User: The target is the putative Se/S carrier protein-like domain-containing protein from Eubacteriales.

Target sequence: MIYLSFYTTTHSMQGEAEAKKRGVNAALCPTPRRIGGSCSLSLRFDGPDAESAGRAFFDSMTVPCTLYRMEGEEPERLAHRDA

Starting binder: SNSDSDATEELFKKLLKLIKKYKKSKPGDEETKRQAREAVAKYFKRLDPDIDDDEIDELLEEVVEDA

The two are predicted to dock like this:
Amino acid sequence: MIYLSFYTTTHSMQGEAEAKKRGVNAALCPTPRRIGGSCSLSLRFDGPDAESAGRAFFDSMTVPCTLYRMEGEEPERLAHRDA
Amino acid sequence: SNSDSDATEELFKKLLKLIKKYKKSKPGDEETKRQAREAVAKYFKRLDPDIDDDEIDELLEEVVEDA
Repeated sequence: MIYLSFYTTTHSMQGEAEAKKRGVNAALCPTPRRIGGSCSLSLRFDGPDAESAGRAFFDSMTVPCTLYRMEGEEPERLAHRDA
Repeated sequence: SNSDSDATEELFKKLLKLIKKYKKSKPGDEETKRQAREAVAKYFKRLDPDIDDDEIDELLEEVVEDA
């Protein structure tokens, strides 16, 4: 499972709007509890290309965000951008 | 509204305008709060048509705090 977490709910909403505009297979979802410390909503990338799509989307974002891979209940931080 | 992507962007822009107006409003401005709450409800009912009032109120507080 690939997640892109943001610091604020409005950033997550902005991310969803951009994903829909591009036709990216991503959806707003509750942030996994183990990721924690950010807002309650994150983007989940779905399908066989989720990791590559999530990485490309992360690279295109200008706002603070963190890209995670979740295997079971363990998050692995793939990329991070600060304010 | 045209495509799904354009509709989502328009809803988000309207929501942000109403949230900022509410955040700057004087205490007790119930009409401005109602408008902001309605925008939050409209946005998130698109994702979950069965979302309830308590969830809408929680999301309103999060979005106001963010803005």

Reply: All structures and binding effects here are computed rather than measured, so they may be mistaken.

User: The first candidate changes the binder's Lys14 to Asp, Leu16 to Ile and Asp48 to Met. What happens?

Reply: It ranks lower than the starting design, which remains the incumbent. Leu16 originally grazes target Thr10, while Lys14 and Asp48 have no steady partners. The candidate has no reliable placement on the target, and those sparse contacts don't explain why.

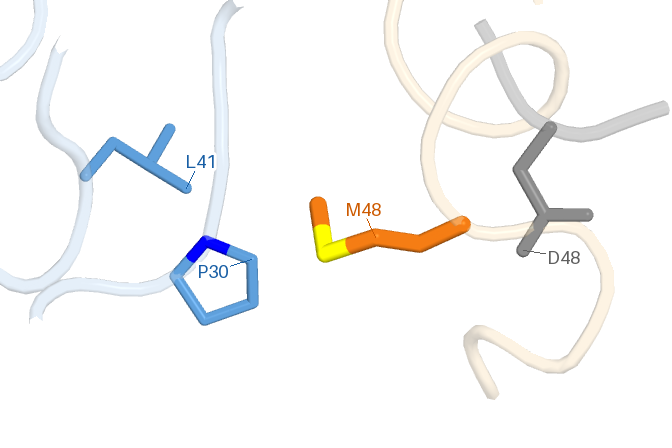
Binder Asp48 to Met near target Pro30 and Leu41, with the old side chain gray, the new one orange and target residues blue. Throughout, dashed lines are the polar contacts of just the one model drawn; the text follows the consensus of the predictions, so the two can differ.

User: What about Ala36 to Gly, Asp48 to Met and Glu62 to Gln?

Reply: The predicted effect is negative, and the binding arrangement is uncertain. Of these positions, only Glu62 in helix 3 engages the target, hydrogen-bonding to its Thr9 and Ser40. Glycine might loosen the binder's helix 2, but no change is isolated.

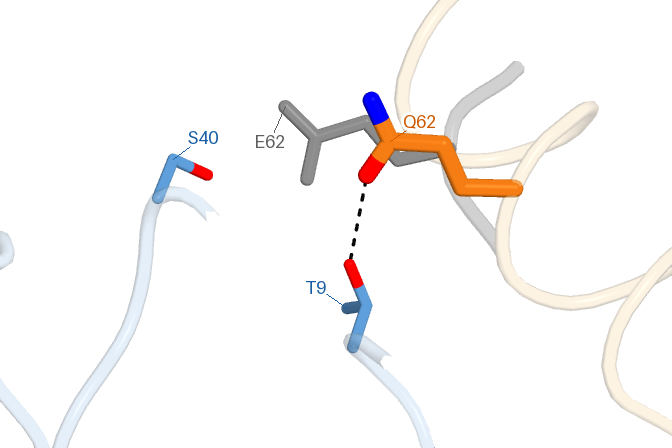
Binder Glu62 to Gln beside target Thr9 and Ser40.

User: And Tyr43 to Phe, Phe44 to Met and Asp48 to Met?

Reply: The modelled interface improves, making this the incumbent. In helix 2, Phe43 still rests against target Met13 but loses tyrosine's hydrogen bond to Glu16. Met44 keeps target Met13 and Leu41 and adds Leu28, while Met48, in the following loop, reaches Pro30. Flexible nonpolar side chains plausibly suit this hydrophobic patch, even though binder Arg46 loses its salt bridge to target Glu16. Met48 also appears in both earlier candidates, so it guarantees nothing alone.

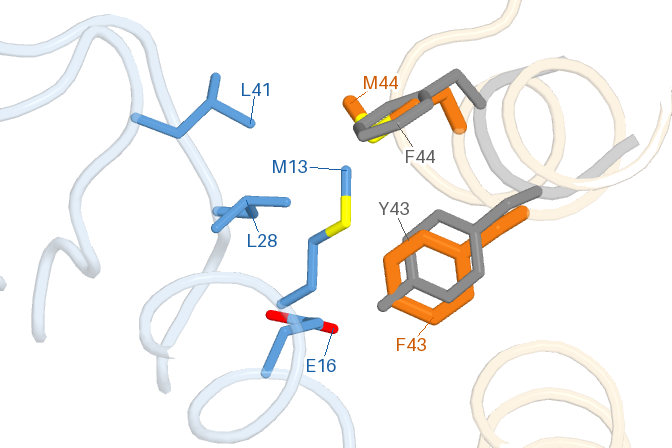
Binder Phe44 to Met and Tyr43 to Phe among target Met13, Glu16, Leu28 and Leu41.

User: How do Phe12 to Leu, Leu15 to Met and Leu16 to Tyr fare in helix 1?

Reply: They rank far worse, with no dependable model of the complex. The incumbent's Phe12 lies across target Thr10, Met13 and Gln14, whereas Leu15 and Leu16 only brush the target. Losing the broad aromatic ring is a likely cause, though unproven.

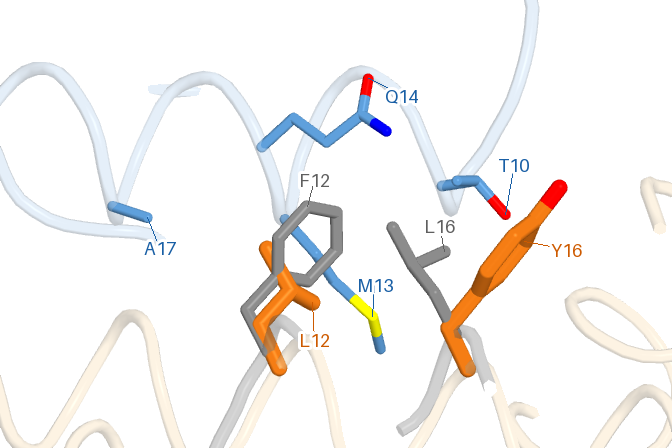
Binder Phe12 to Leu and Leu16 to Tyr near target Thr10, Met13, Gln14 and Ala17.

User: Suppose the binder takes Thr8 to Phe, Leu47 to Gln and Val63 to His?

Reply: The predicted effect is strongly negative, and no clear docking emerges. In the incumbent, Thr8 meets target Ala17 and Lys20, Leu47 meets Glu16, and Val63 meets Thr9 and Met13. Rigid rings may crowd these spots, and glutamine makes a nonpolar contact polar.

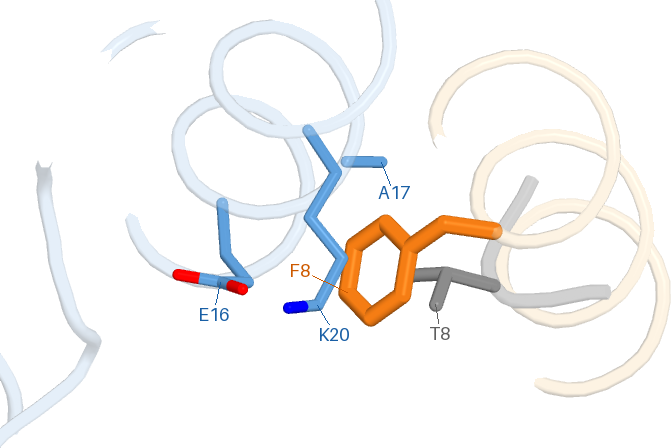
Binder Thr8 to Phe, overlaid on the earlier design's pose, near target Glu16, Ala17 and Lys20.

User: What follows from Ser5 to His, Phe12 to Thr and Phe43 to His?

Reply: The modelled interface deteriorates sharply, leaving the binder without a settled position. Ser5 normally touches target Lys20, and both phenylalanines cover target Met13. Smaller, more polar replacements probably shelter that methionine poorly.

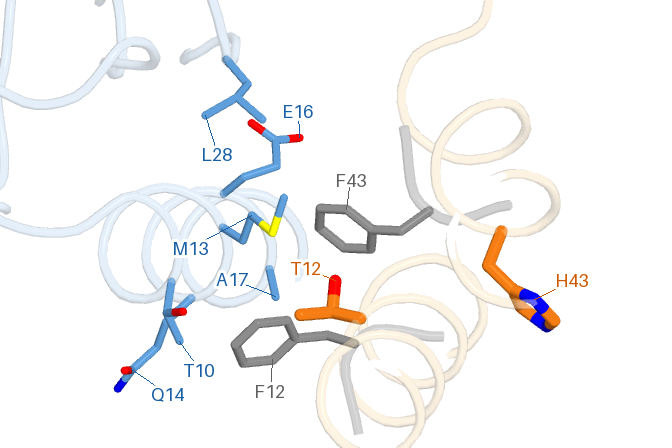
Binder Phe12 to Thr and Phe43 to His, overlaid on the earlier design's pose, around target Met13, Gln14 and Glu16.

User: And Glu9 to Leu, Phe12 to Met and Glu62 to Ile?

Reply: This candidate ranks much lower and cannot be placed reliably. Glu9 only skims target Lys21, but the other changes remove the ring over target Met13 and the side chain that hydrogen-bonds to Thr9 and Ser40. Either loss could matter.

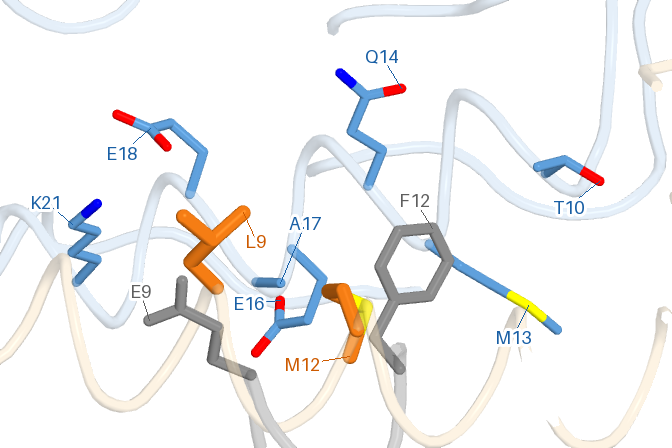
Binder Phe12 to Met and Glu9 to Leu, overlaid on the earlier design's pose, near target Met13, Gln14 and Lys21.

User: What do Glu9 to Asp and Leu60 to Phe do?

Reply: The candidate ranks higher and becomes the incumbent. Asp9 in helix 1 turns a glancing contact with target Lys21 into a salt bridge. Position 60 has no steady target contact before or after. The charge pair is the visible gain, but Phe60 could contribute within the binder.

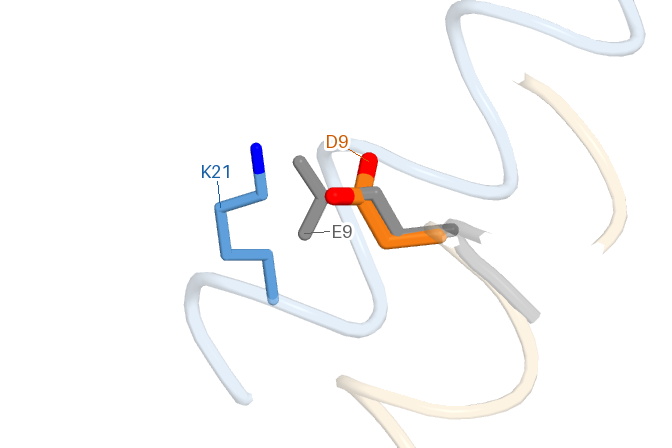
Binder Glu9 to Asp beside target Lys21.

User: How about Leu47 to Ala, Asp50 to Arg and Glu62 to Gln?

Reply: The predicted effect is strongly positive, and all three changes carry forward. Leu47 leans on target Glu16 and Lys20, whereas Ala47 touches Leu28. Binder Arg46 regains its salt bridge to target Glu16, although it also nears the like-charged Lys20. Perhaps the smaller alanine lets helix 2 settle more comfortably.

Gln62 keeps the hydrogen bond to target Thr9 but not Ser40, and loop position 50 stays off the interface. The changes also make the acidic binder less negative, so the credit cannot be assigned.

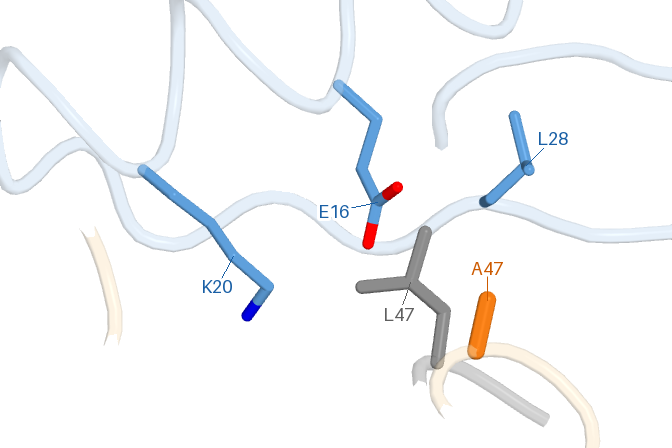
Binder Leu47 to Ala near target Glu16, Lys20 and Leu28.

User: What comes of Asp9 to Glu, Glu31 to Arg and Asp53 to Glu?

Reply: It ranks about level, so the incumbent stays. Glu9 pairs with target Lys21 just as Asp9 does, suggesting either acid serves here. Positions 31 and 53 have no steady target partners. Elsewhere, added packing against target Glu16 and Leu28 accompanies the loss of binder Arg46's salt bridge.

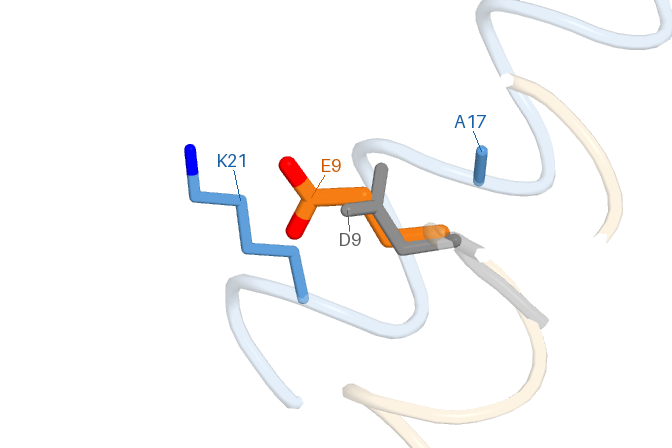
Binder Asp9 to Glu near target Ala17 and Lys21.

User: And Phe12 to Arg, Gln62 to His and Asp66 to Thr?

Reply: It ranks far lower, with no trustworthy placement. Besides losing Phe12 and altering the partner of target Thr9, it replaces Asp66 in helix 3. That aspartate sits against target Thr8 and Thr10 and hydrogen-bonds to the backbone of Thr9 and Thr10 and to the Thr10 side chain. A carboxylate suits the exposed backbone NH groups at a helix's start, and threonine probably cannot match it.

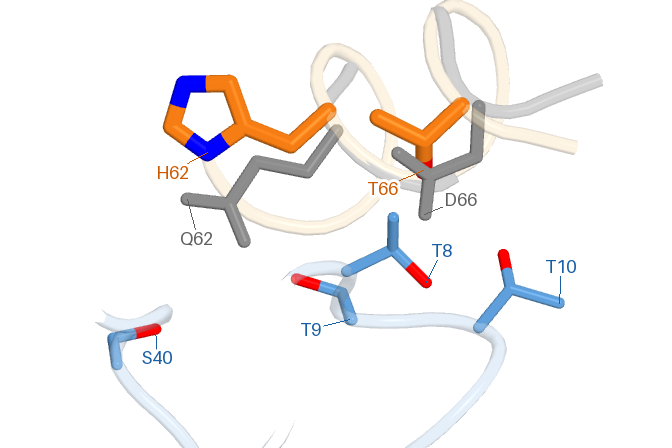
Binder Asp66 to Thr and Gln62 to His, overlaid on the earlier design's pose, near target Thr8, Thr9, Thr10 and Ser40.

User: What about Phe12 to Lys, Phe43 to Tyr and Asp66 to Phe?

Reply: A large deterioration of the modelled interface leaves the docking unresolved. Lysine puts a charge where Phe12 covers target Met13 and Ala17, and Phe66 cannot reproduce aspartate's hydrogen bonds. Tyr43 seems less suspect, since it contacts target Met13 in the starting design.

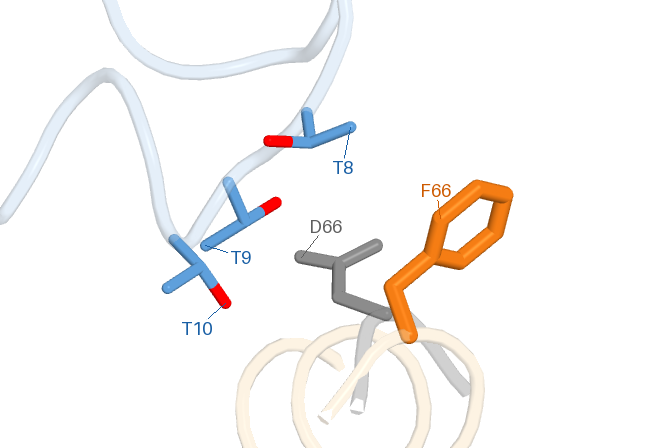
Binder Asp66 to Phe, overlaid on the earlier design's pose, near target Thr8, Thr9 and Thr10.

User: How do Asp9 to Glu, Pro27 to Leu and Gln62 to Ser compare?

Reply: The predicted effect is roughly neutral, and the incumbent holds. Glu9 maintains the salt bridge to target Lys21, and Ser62 takes over the hydrogen bond to target Thr9, suggesting a small polar group suffices. Loop position 27 remains out of contact, while binder Phe12 slips off target Ala17.

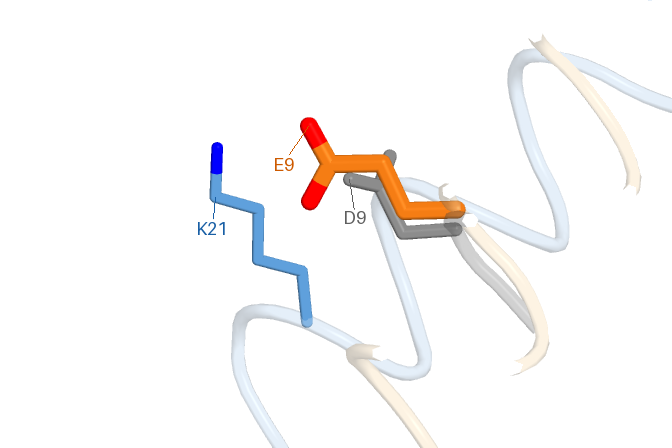
Binder Asp9 to Glu beside target Lys21.

User: And Phe43 to Leu, Gln62 to Leu and Asp66 to Asn?

Reply: This ranks much worse, and the model finds no convincing arrangement. Leu43 removes a ring from target Met13, Leu62 cannot hydrogen-bond through its side chain to target Thr9, and Asn66 keeps aspartate's shape without its charge. Phe12 is retained, so it evidently cannot hold the modelled complex alone.

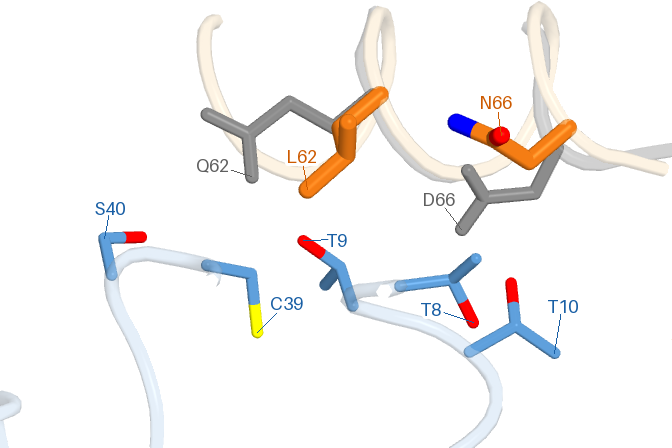
Binder Asp66 to Asn and Gln62 to Leu, overlaid on the earlier design's pose, near target Thr8, Thr9, Thr10 and Ser40.

User: What happens with Asp9 to Glu, Leu16 to Trp and Gln62 to Leu?

Reply: The modelled interface deteriorates. Glu9 still pairs with target Lys21, and Trp16 makes fuller contact with target Thr10 than leucine does. Leu62, however, merely brushes target Thr9 and Ser40, and binder Phe12 loses Ala17. Since Glu9 appears in both neutral candidates, the missing hydrogen bond at position 62 or the bulky tryptophan is the likelier cause.

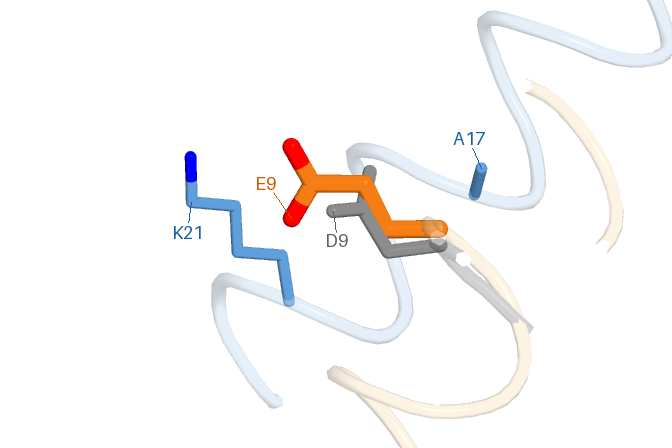
Binder Asp9 to Glu near target Ala17 and Lys21.

User: And the binder's Ala7 to Thr, Thr8 to Met and Leu15 to Val?

Reply: The candidate ranks better and replaces the incumbent. Met8 meets target Ala17 and Lys20 as threonine does, with a flexible chain that may adapt better than the phenylalanine tried earlier. Val15 sits against target Met13, which leucine only grazes, and position 7 has no steady contact either way.

Binder Phe43 and Ala47 gain target Glu16, and Met48 gains Leu28. Meanwhile, Asp9 loses its salt bridge, Ser5 leaves target Lys20 and Met44 leaves target Met13. The gain may reflect better packing overall.

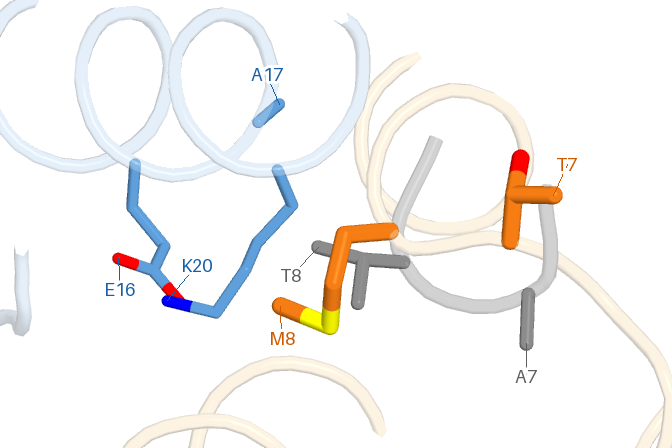
Binder Thr8 to Met and Ala7 to Thr near target Glu16, Ala17 and Lys20.

User: Which design is best overall?

Reply: This incumbent, which ranks far higher than the start and has a confidently predicted interface. It carries Thr7, Met8, Asp9, Val15, Phe43, Met44, Ala47, Met48, Arg50, Phe60 and Gln62.

Final binder: SNSDSDTMDELFKKVLKLIKKYKKSKPGDEETKRQAREAVAKFMKRAMPRIDDDEIDELFEQVVEDA

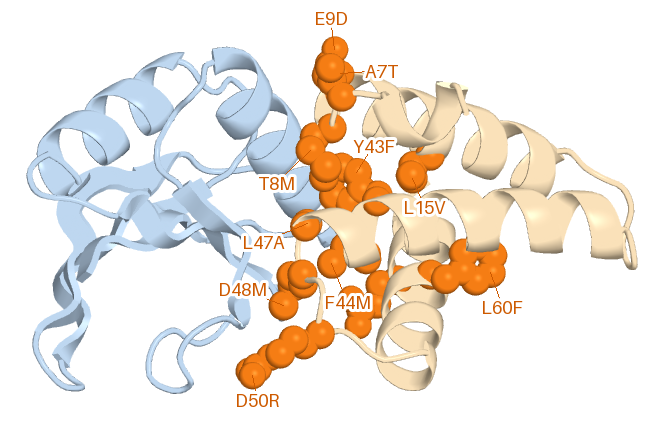
The whole final complex, with the target pale blue, the binder pale orange and side chains that differ from the start as orange spheres.

User: What does this target want from a binder?

Reply: The predictions favor nonpolar cover for target Met13, supplied by binder Phe12, Val15 and Phe43, with Met8 against target Ala17 and Lys20. On the target's strands, they favor flexible hydrophobic side chains: binder Met44 and Met48 cover Leu28, Pro30 and Leu41 between them, helped by Leu59 and a small Ala47.

Around target Thr9 and Thr10, they favor Asp66 for backbone hydrogen bonds and a polar side chain such as Gln or Ser at binder position 62, with Val63 alongside. Either acid suits binder position 9 near target Lys21, though the salt bridge appears dispensable.

The predictions argue against replacing Phe12 or Asp66, since every candidate doing so ranks far worse, and against nonpolar side chains at 62 or losing the six-membered ring at 43. Those changes always come with others, so each warning is an inference.